# Substitutions in a nanobody designed against a DUF488 protein

The target was a DUF488 domain-containing protein from the Terrabacteria group.

Target sequence: MPIRMKRIYEEKTVDGVRILVDRLWPRGISKENAALDFWPKELTPSTELRKAYHEEVLSYEEFQSSYWEELKRIPLQEDLMEKWRGLLKEKDLILLSSVKDLEKSHVPVLKRFLEMRLGETQKD

Starting nanobody, numbered sequentially along the chain: QLQLVESGGGLVQAGGSMRLSCAASGSIFGLRMGWHRQAPGKQRELVAAIRDKIIFLDDSVKGRFTISRDNTKNTVYLQMNSLKVEDTAVYYCARPKGGNVPTLYWGQGTQVTVSS

Predicted starting complex, target first:
Amino acid sequence: MPIRMKRIYEEKTVDGVRILVDRLWPRGISKENAALDFWPKELTPSTELRKAYHEEVLSYEEFQSSYWEELKRIPLQEDLMEKWRGLLKEKDLILLSSVKDLEKSHVPVLKRFLEMRLGETQKD
Amino acid sequence: QLQLVESGGGLVQAGGSMRLSCAASGSIFGLRMGWHRQAPGKQRELVAAIRDKIIFLDDSVKGRFTISRDNTKNTVYLQMNSLKVEDTAVYYCARPKGGNVPTLYWGQGTQVTVSS
Repeated sequence: MPIRMKRIYEEKTVDGVRILVDRLWPRGISKENAALDFWPKELTPSTELRKAYHEEVLSYEEFQSSYWEELKRIPLQEDLMEKWRGLLKEKDLILLSSVKDLEKSHVPVLKRFLEMRLGETQKD
Repeated sequence: QLQLVESGGGLVQAGGSMRLSCAASGSIFGLRMGWHRQAPGKQRELVAAIRDKIIFLDDSVKGRFTISRDNTKNTVYLQMNSLKVEDTAVYYCARPKGGNVPTLYWGQGTQVTVSS
């Protein structure tokens, strides 16, 4: 299942569905240049969780666990999930963030969560 | 040798209150300190953490528990109010080995038992 992560500041290529997974709009990028297909703010970490991680109250492992639990409690958005599941048949989903270190951010956690949610109908 | 000594646990009725203390053998200034708990048959889980004035509380204890610190006594406190039976666990104090998480030193733990 091709869900990918990229920094939004990387040059665009001809690629998949562009999804911004940050709560705030990235600095220095116009809406035209961003060319987003989706901006699901409700899937981003809570303000409290982001602050605790940024201020080093939580380790990355603790942040990952807490964010996963937040994602599980978000009310299901079945219409959005069905739409993305359909798009995945033809295109990659590209999770975009302005964070400098994607591997130590919330993005890998969200990627895993979406792989679980969107891949469940492909088992069997 | 770094030591963390928890105290204040015991038996309490549901709805009651209890305060746990964690005394460190060295300075805790600037360090992230935390309380974790482990119920029988379950994994150890983070309950609360504090660094300077920034606090994190697990959703299961928000509104009921408070974490604080006294740097002059090198002590961290967990105030537990409105206790529930599901709060029954061994509570462990933790601090980072070098000042940053992820590697932690642990105390011996203190048992908290909440009876209905």

All structures and outcomes were computed predictions, and none was confirmed by experiment.

## Mutant 1: Phe56 to Leu

The binder's Phe56, in CDR2, lay against target Leu49, Ala52 and Leu58. Swapped into the starting design, which served as the baseline, Leu greatly impaired predicted binding. The mutant could not be placed reliably on the target. Leucine is hydrophobic too, but probably could not cover this patch as the broad aromatic ring did.

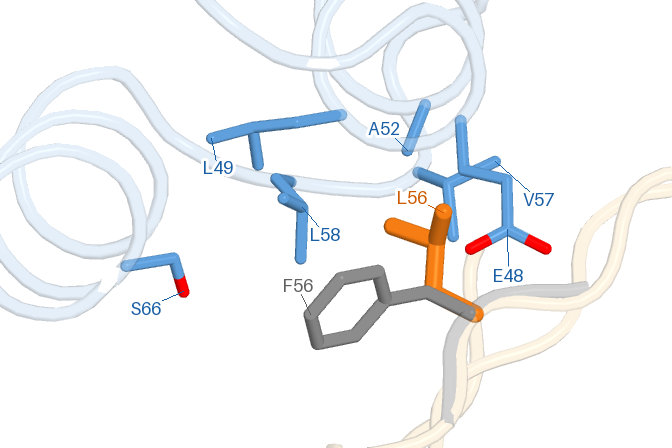
Phe56 to Leu on the baseline pose, with the old side chain gray, the new one orange and target residues, including Leu49, Ala52 and Leu58, blue. Throughout, dashed lines are the polar contacts of just the one model drawn; the text goes by what most predictions agree on, which may be fewer bonds.

## Mutant 2: Ala49 to Leu

Ala49 in CDR2 only grazed target Val57. With Ala49 to Leu on the binder, predicted binding fell far below the baseline. No dependable complex emerged, suggesting that there was little room for a larger side chain.

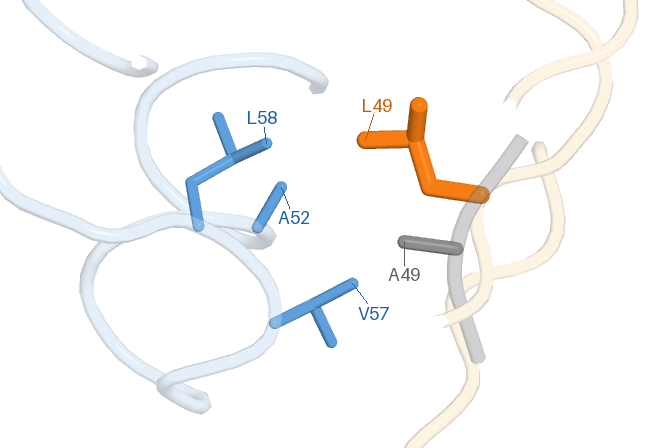
Ala49 to Leu beside target Ala52, Val57 and Leu58.

## Mutant 3: Arg51 to Thr

Arg51 in CDR2 rested against target Glu56, formed a salt bridge with it and hydrogen-bonded to the backbone of target Glu55. Against the baseline, Arg51 to Thr was predicted to bind far more weakly. Its binding geometry was uncertain. Short, neutral threonine presumably supplied neither the reach nor the charge of arginine.

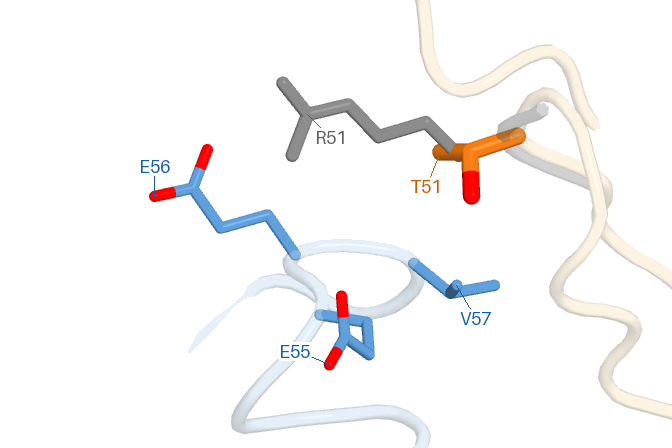
Arg51 to Thr on the baseline pose, with target Glu55, Glu56 and Val57.

## Mutant 4: Arg51 to Tyr, Pro96 to Ala, Pro102 to Asp

Binder Arg51 engaged target Glu55 and Glu56. In CDR3, Pro96 had no lasting target contact and Pro102 brushed target Ser59. For predicted binding, the three substitutions were highly detrimental, and no trustworthy arrangement was found. Loss of the arginine was a likely cause, although the effects could not be separated.

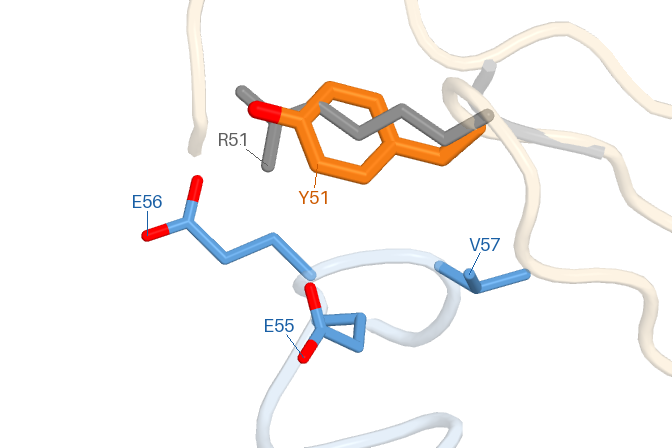
Arg51 to Tyr overlaid on the baseline, near target Glu55, Glu56 and Val57.

## Mutant 5: Val101 to Ser

Val101 in CDR3 sat against target Ser59. When Ser was introduced, the predicted verdict for binding was impairment. The mutant's placement was unresolved, but a small polar side chain plausibly gave up packing that branched valine had provided.

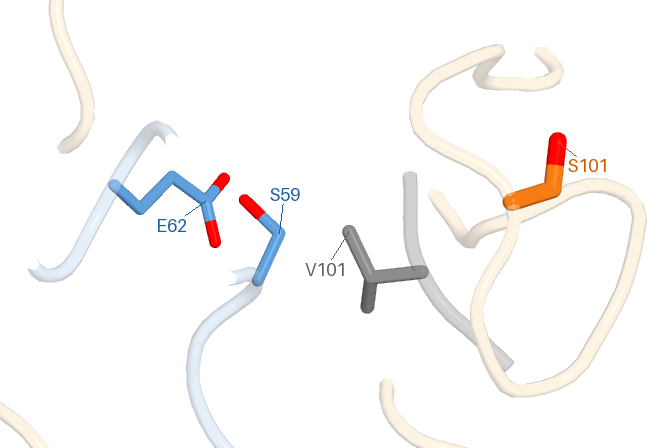
Val101 to Ser on the baseline pose, with target Ser59 and Glu62.

## Mutant 6: Leu57 to Tyr

Leu57 in CDR2 made no persistent contact with the target. Leu57 to Tyr was favorable for predicted binding, and this mutant became the baseline. Tyr57 did not engage the target either, and the binder's framework Leu46 lost its packing against target Glu62. The contacts therefore did not explain the gain.

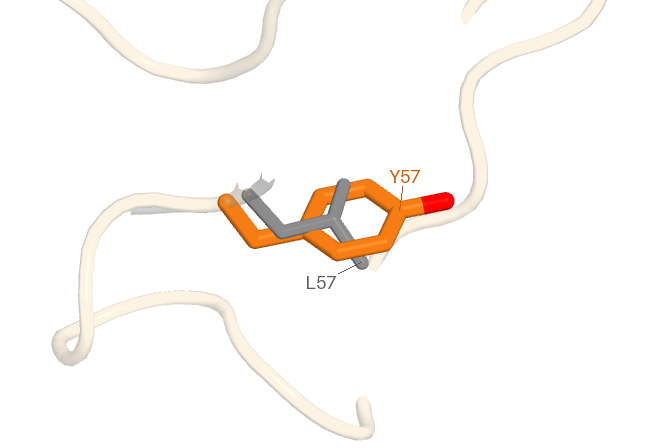
Leu57 to Tyr, with no target residue near enough to draw.

## Mutant 7: Arg51 to Ala

In the Tyr57 baseline, binder Arg51 still held target Glu56 and the Glu55 backbone. Swapped into this design, Ala severely impaired modelled binding. No reliable pose remained. Cutting the side chain to a methyl group was unlikely to cause a clash, so the result pointed to the lost arginine interactions.

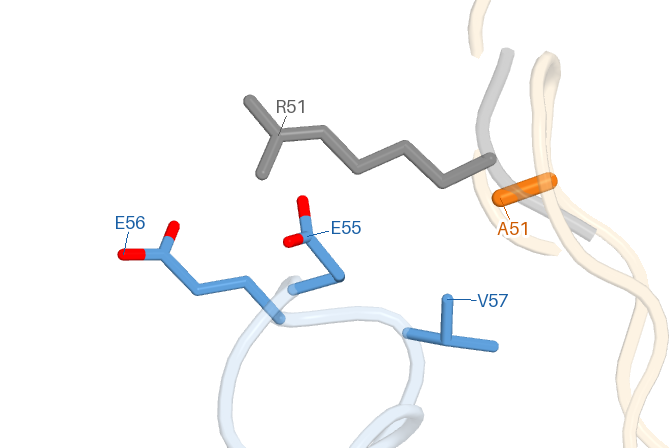
Arg51 to Ala beside target Glu55, Glu56 and Val57.

## Mutant 8: Arg51 to Val

Binder Arg51 offered target Glu56 both packing and an opposite charge. With Val in its place, predicted binding dropped far below the baseline. The complex was poorly defined, suggesting that a compact hydrophobic group could not stand in for the long, charged one.

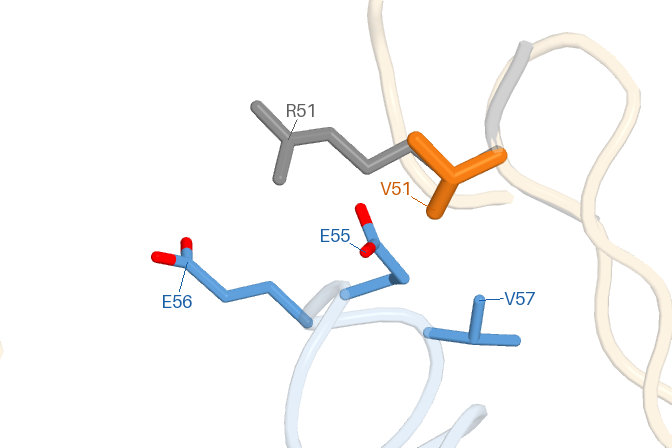
Arg51 to Val near target Glu55, Glu56 and Val57.

## Mutant 9: Arg32 to Glu, Ile50 to Arg, Tyr57 to Phe

Arg32 in CDR1 lay against target Val57, hydrogen-bonded to its backbone and formed a salt bridge with target Glu62. In CDR2, Ile50 skimmed target Val57 and Tyr57 had no regular contact. Relative to the baseline, the mutant's predicted binding was far weaker, with no convincing pose. Repulsion between binder Glu32 and target Glu62 was plausible, but that substitution was not tested alone.

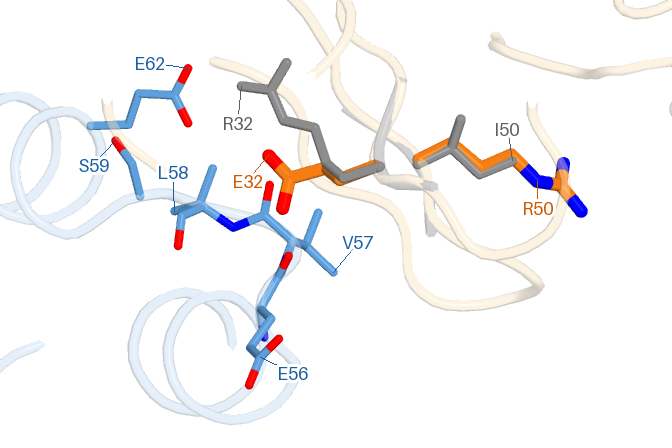
Arg32 to Glu and Ile50 to Arg on the baseline pose, near target Val57 and Glu62.

## Mutant 10: Ile50 to Met, Val101 to Gln, Leu104 to Arg

In this baseline, binder Val101 leaned on target Leu58 and Ser59. Binder Ile50 lightly touched target Val57, as CDR3 Leu104 did target Glu62. For computed binding, the combination was highly detrimental, and the binder's position was uncertain. Placing a polar residue at 101 may have contributed, as in mutant 5.

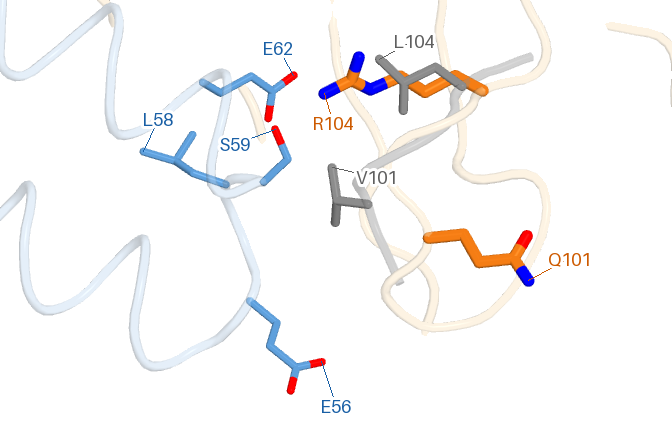
Val101 to Gln and Leu104 to Arg overlaid on the baseline, near target Leu58, Ser59 and Glu62.

## Mutant 11: Arg51 to Phe, Lys53 to Glu, Pro96 to Ala

Binder Arg51 paired with target Glu56, whereas Lys53 in CDR2 and Pro96 in CDR3 lacked stable contacts. When all three substitutions were introduced, the predicted verdict was severe impairment. No credible complex formed in the model. A more negative CDR2 may have suited this acidic surface poorly, though no single cause was isolated.

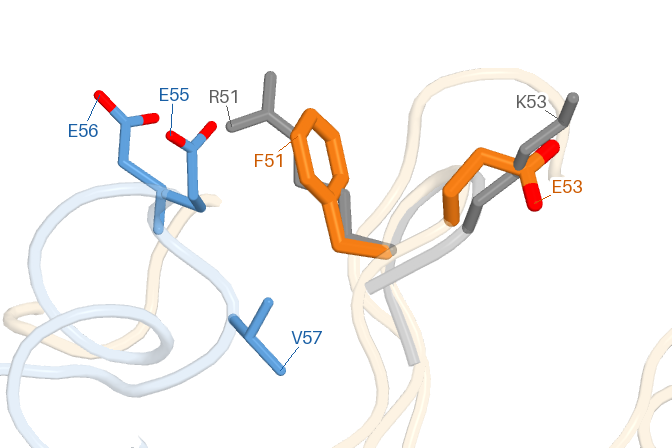
Arg51 to Phe and Lys53 to Glu on the baseline pose, with target Glu55, Glu56 and Val57.

## Mutant 12: Arg51 to His

Binder Arg51 reached both the Glu55 backbone and the Glu56 side chain of the target. Arg51 to His was strongly unfavorable for predicted binding and left the pose undetermined. Histidine, being shorter and mostly uncharged at neutral pH, probably could not maintain the salt bridge.

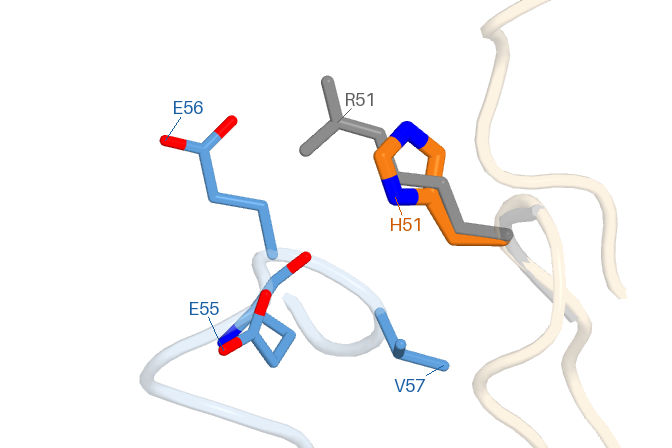
Arg51 to His overlaid on the baseline, beside target Glu55, Glu56 and Val57.

## Mutant 13: Val101 to Pro

Binder Val101 rested on target Leu58 and Ser59. Swapped into the baseline, Pro greatly impaired predicted binding. The mutant had no well-defined placement. Although nonpolar, proline restricts the backbone and may have bent CDR3 out of shape.

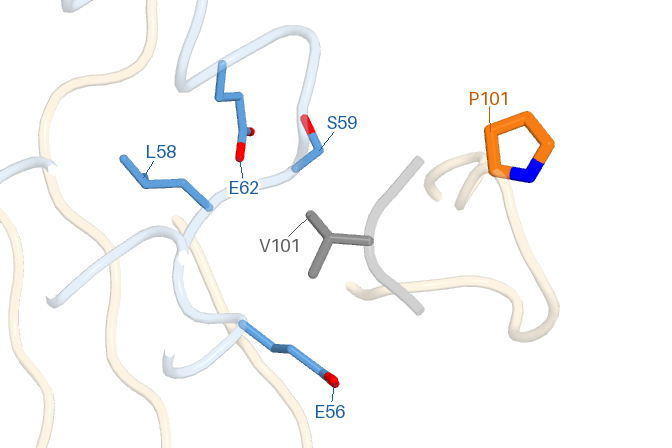
Val101 to Pro on the baseline pose, near target Glu56, Leu58 and Ser59.

## Mutant 14: Ala49 to Val

Binder Ala49 made only glancing contact with target Val57. With Ala49 to Val on the binder, predicted binding was sharply down from the baseline. No secure pose was obtained. As with leucine, crowding was the likely reason, even for this modest increase in size.

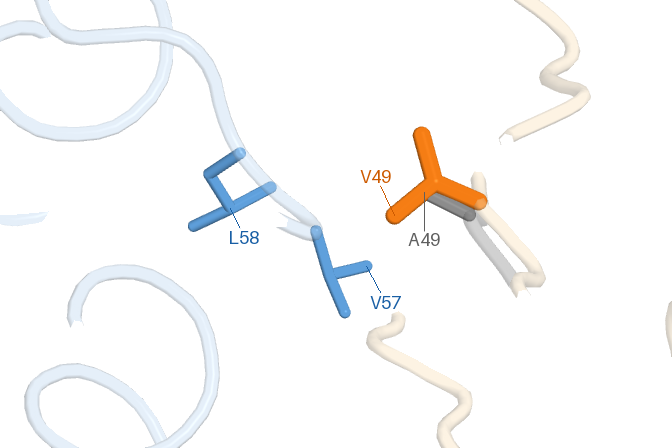
Ala49 to Val beside target Val57 and Leu58.

## Mutant 15: Ala49 to Tyr, Phe56 to Ile, Asn100 to His

Binder Ala49 grazed target Val57, binder Phe56 covered target Leu49, Ala52 and Leu58, and Asn100 in CDR3 brushed target Glu56. Compared with the baseline, this mutant was computed to bind far more weakly. Its contacts could not be assigned. Added bulk at 49 and loss of the ring at 56 were both plausible causes.

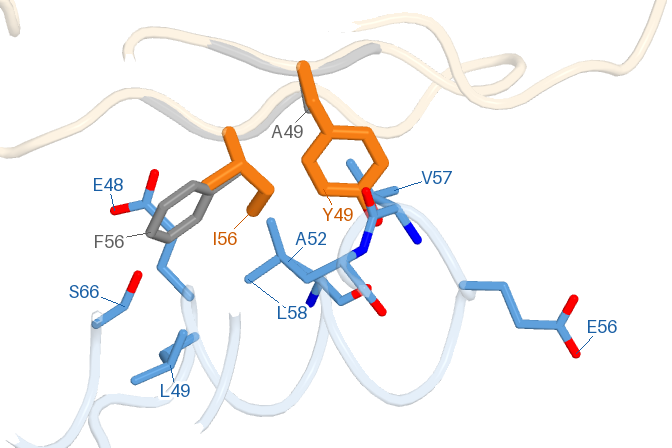
Phe56 to Ile and Ala49 to Tyr on the baseline pose, with target Leu49, Ala52, Val57 and Leu58.

## Mutant 16: Ala49 to Leu, Phe56 to His, Pro102 to Asn

Binder Phe56 occupied the target's hydrophobic patch, while binder Ala49 and Pro102 just reached target Val57 and Ser59, respectively. For predicted binding, these substitutions were very detrimental, and the docking was unreliable. Ala49 to Leu had been damaging alone, and the more polar histidine may have added to the cost.

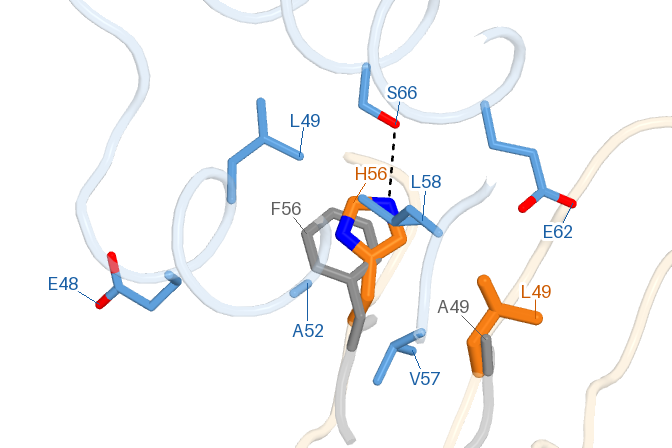
Phe56 to His and Ala49 to Leu near target Leu49, Ala52, Val57 and Leu58.

## Mutant 17: Pro102 to Ser

Binder Pro102 made marginal contact with target Ser59. When Ser was introduced, the predicted verdict for binding was improvement, and Ser102 joined Tyr57 in the baseline. Its contact with target Ser59 remained marginal and did not account for the gain. Removing proline may have let CDR3 settle more comfortably.

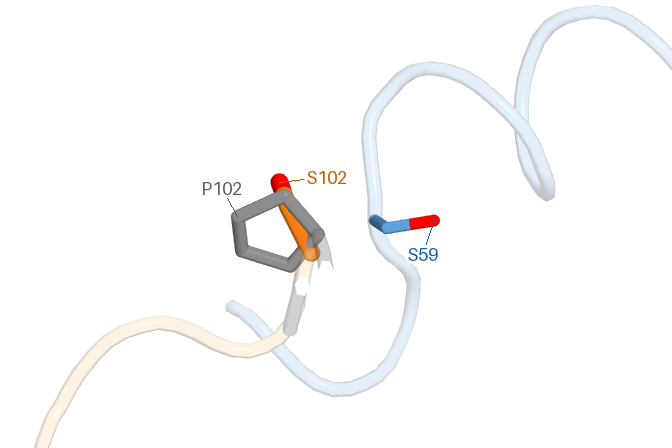
Pro102 to Ser beside target Ser59.

## Mutant 18: Phe29 to Ser, Asp52 to Arg, Pro96 to Ala

Phe29 in CDR1, Asp52 in CDR2 and Pro96 in CDR3 all lacked sustained target contacts. Together the substitutions were favorable for predicted binding, and all three entered the baseline. None of the new residues touched the target consistently, so direct contacts offered no explanation. A more positive charge near the acidic site, or altered loop shapes, might have helped, but no one substitution could be credited.

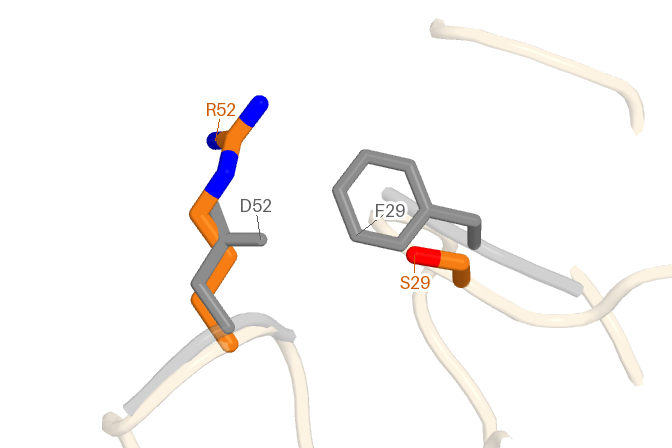
Phe29 to Ser and Asp52 to Arg, with no target residue close enough to show.

## Mutant 19: Arg51 to Gln, Val101 to Glu, Leu104 to Val

Binder Arg51 now lay against target Glu56 and Val57, forming a salt bridge with Glu56 and a hydrogen bond to its backbone. Binder Val101 rested on target Glu56 and Ser59, and binder Leu104 skimmed target Glu62. Swapped into the baseline, the three substitutions greatly impaired predicted binding.

Gln51 kept only the packing against target Val57, while Glu101 and Val104 had no lasting contacts. A new hydrogen bond between the backbones of binder Gly99 and target Glu56 did not compensate. The lost salt bridge and an added negative charge near target Glu56 were likely, but inseparable, causes.

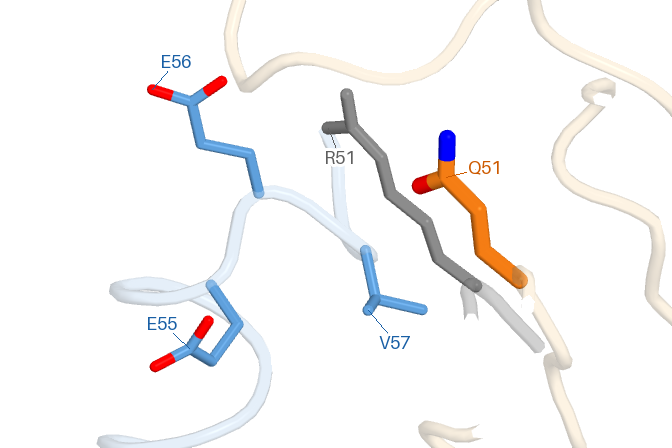
Arg51 to Gln with target Glu55, Glu56 and Val57.

## The resulting design and the target's preferences

Mutant 18 was the best design overall. It carried Phe29 to Ser, Asp52 to Arg, Leu57 to Tyr, Pro96 to Ala and Pro102 to Ser. Its predicted binding was far better than that of the start, and its interface was modelled with moderate confidence.

Final sequence: QLQLVESGGGLVQAGGSMRLSCAASGSISGLRMGWHRQAPGKQRELVAAIRRKIIFYDDSVKGRFTISRDNTKNTVYLQMNSLKVEDTAVYYCARAKGGNVSTLYWGQGTQVTVSS

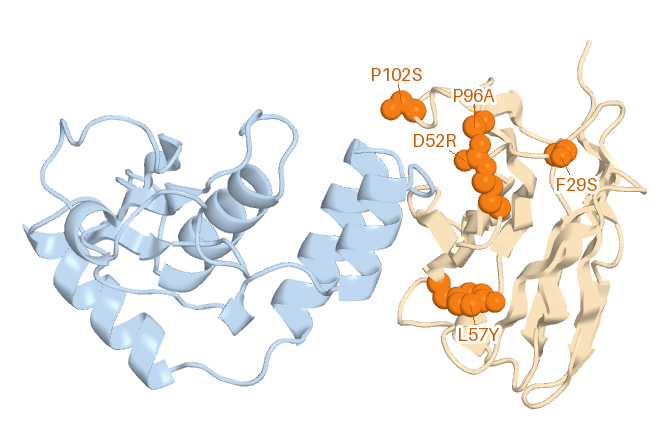
The final complex, with the target pale blue, the binder pale orange and side chains that differ from the start as orange spheres.

The predictions favored a binder that met the target's glutamates with long, positive side chains. Binder Arg51 paired with target Glu56, and every replacement tried there fared far worse. Binder Arg32 paired with target Glu62 and bonded to the target's Val57 backbone, though it was never varied alone.

They also favored an aromatic ring at binder position 56, where Phe finally lay against target Glu48, Leu49, Ala52, Leu58 and Ser66, and a branched nonpolar Val at 101, against target Glu56 and Ser59. Two untested binder residues completed the interface: Ile54 rested on target Lys51, Glu55 and Val57, and framework Asp59 formed a salt bridge with target Arg73.

The predictions argued against replacing the binder's Arg51 or Phe56, enlarging its Ala49, or putting proline or a polar residue at 101. The favored designs left this core intact and changed nearby loop positions that had little or no contact with the target.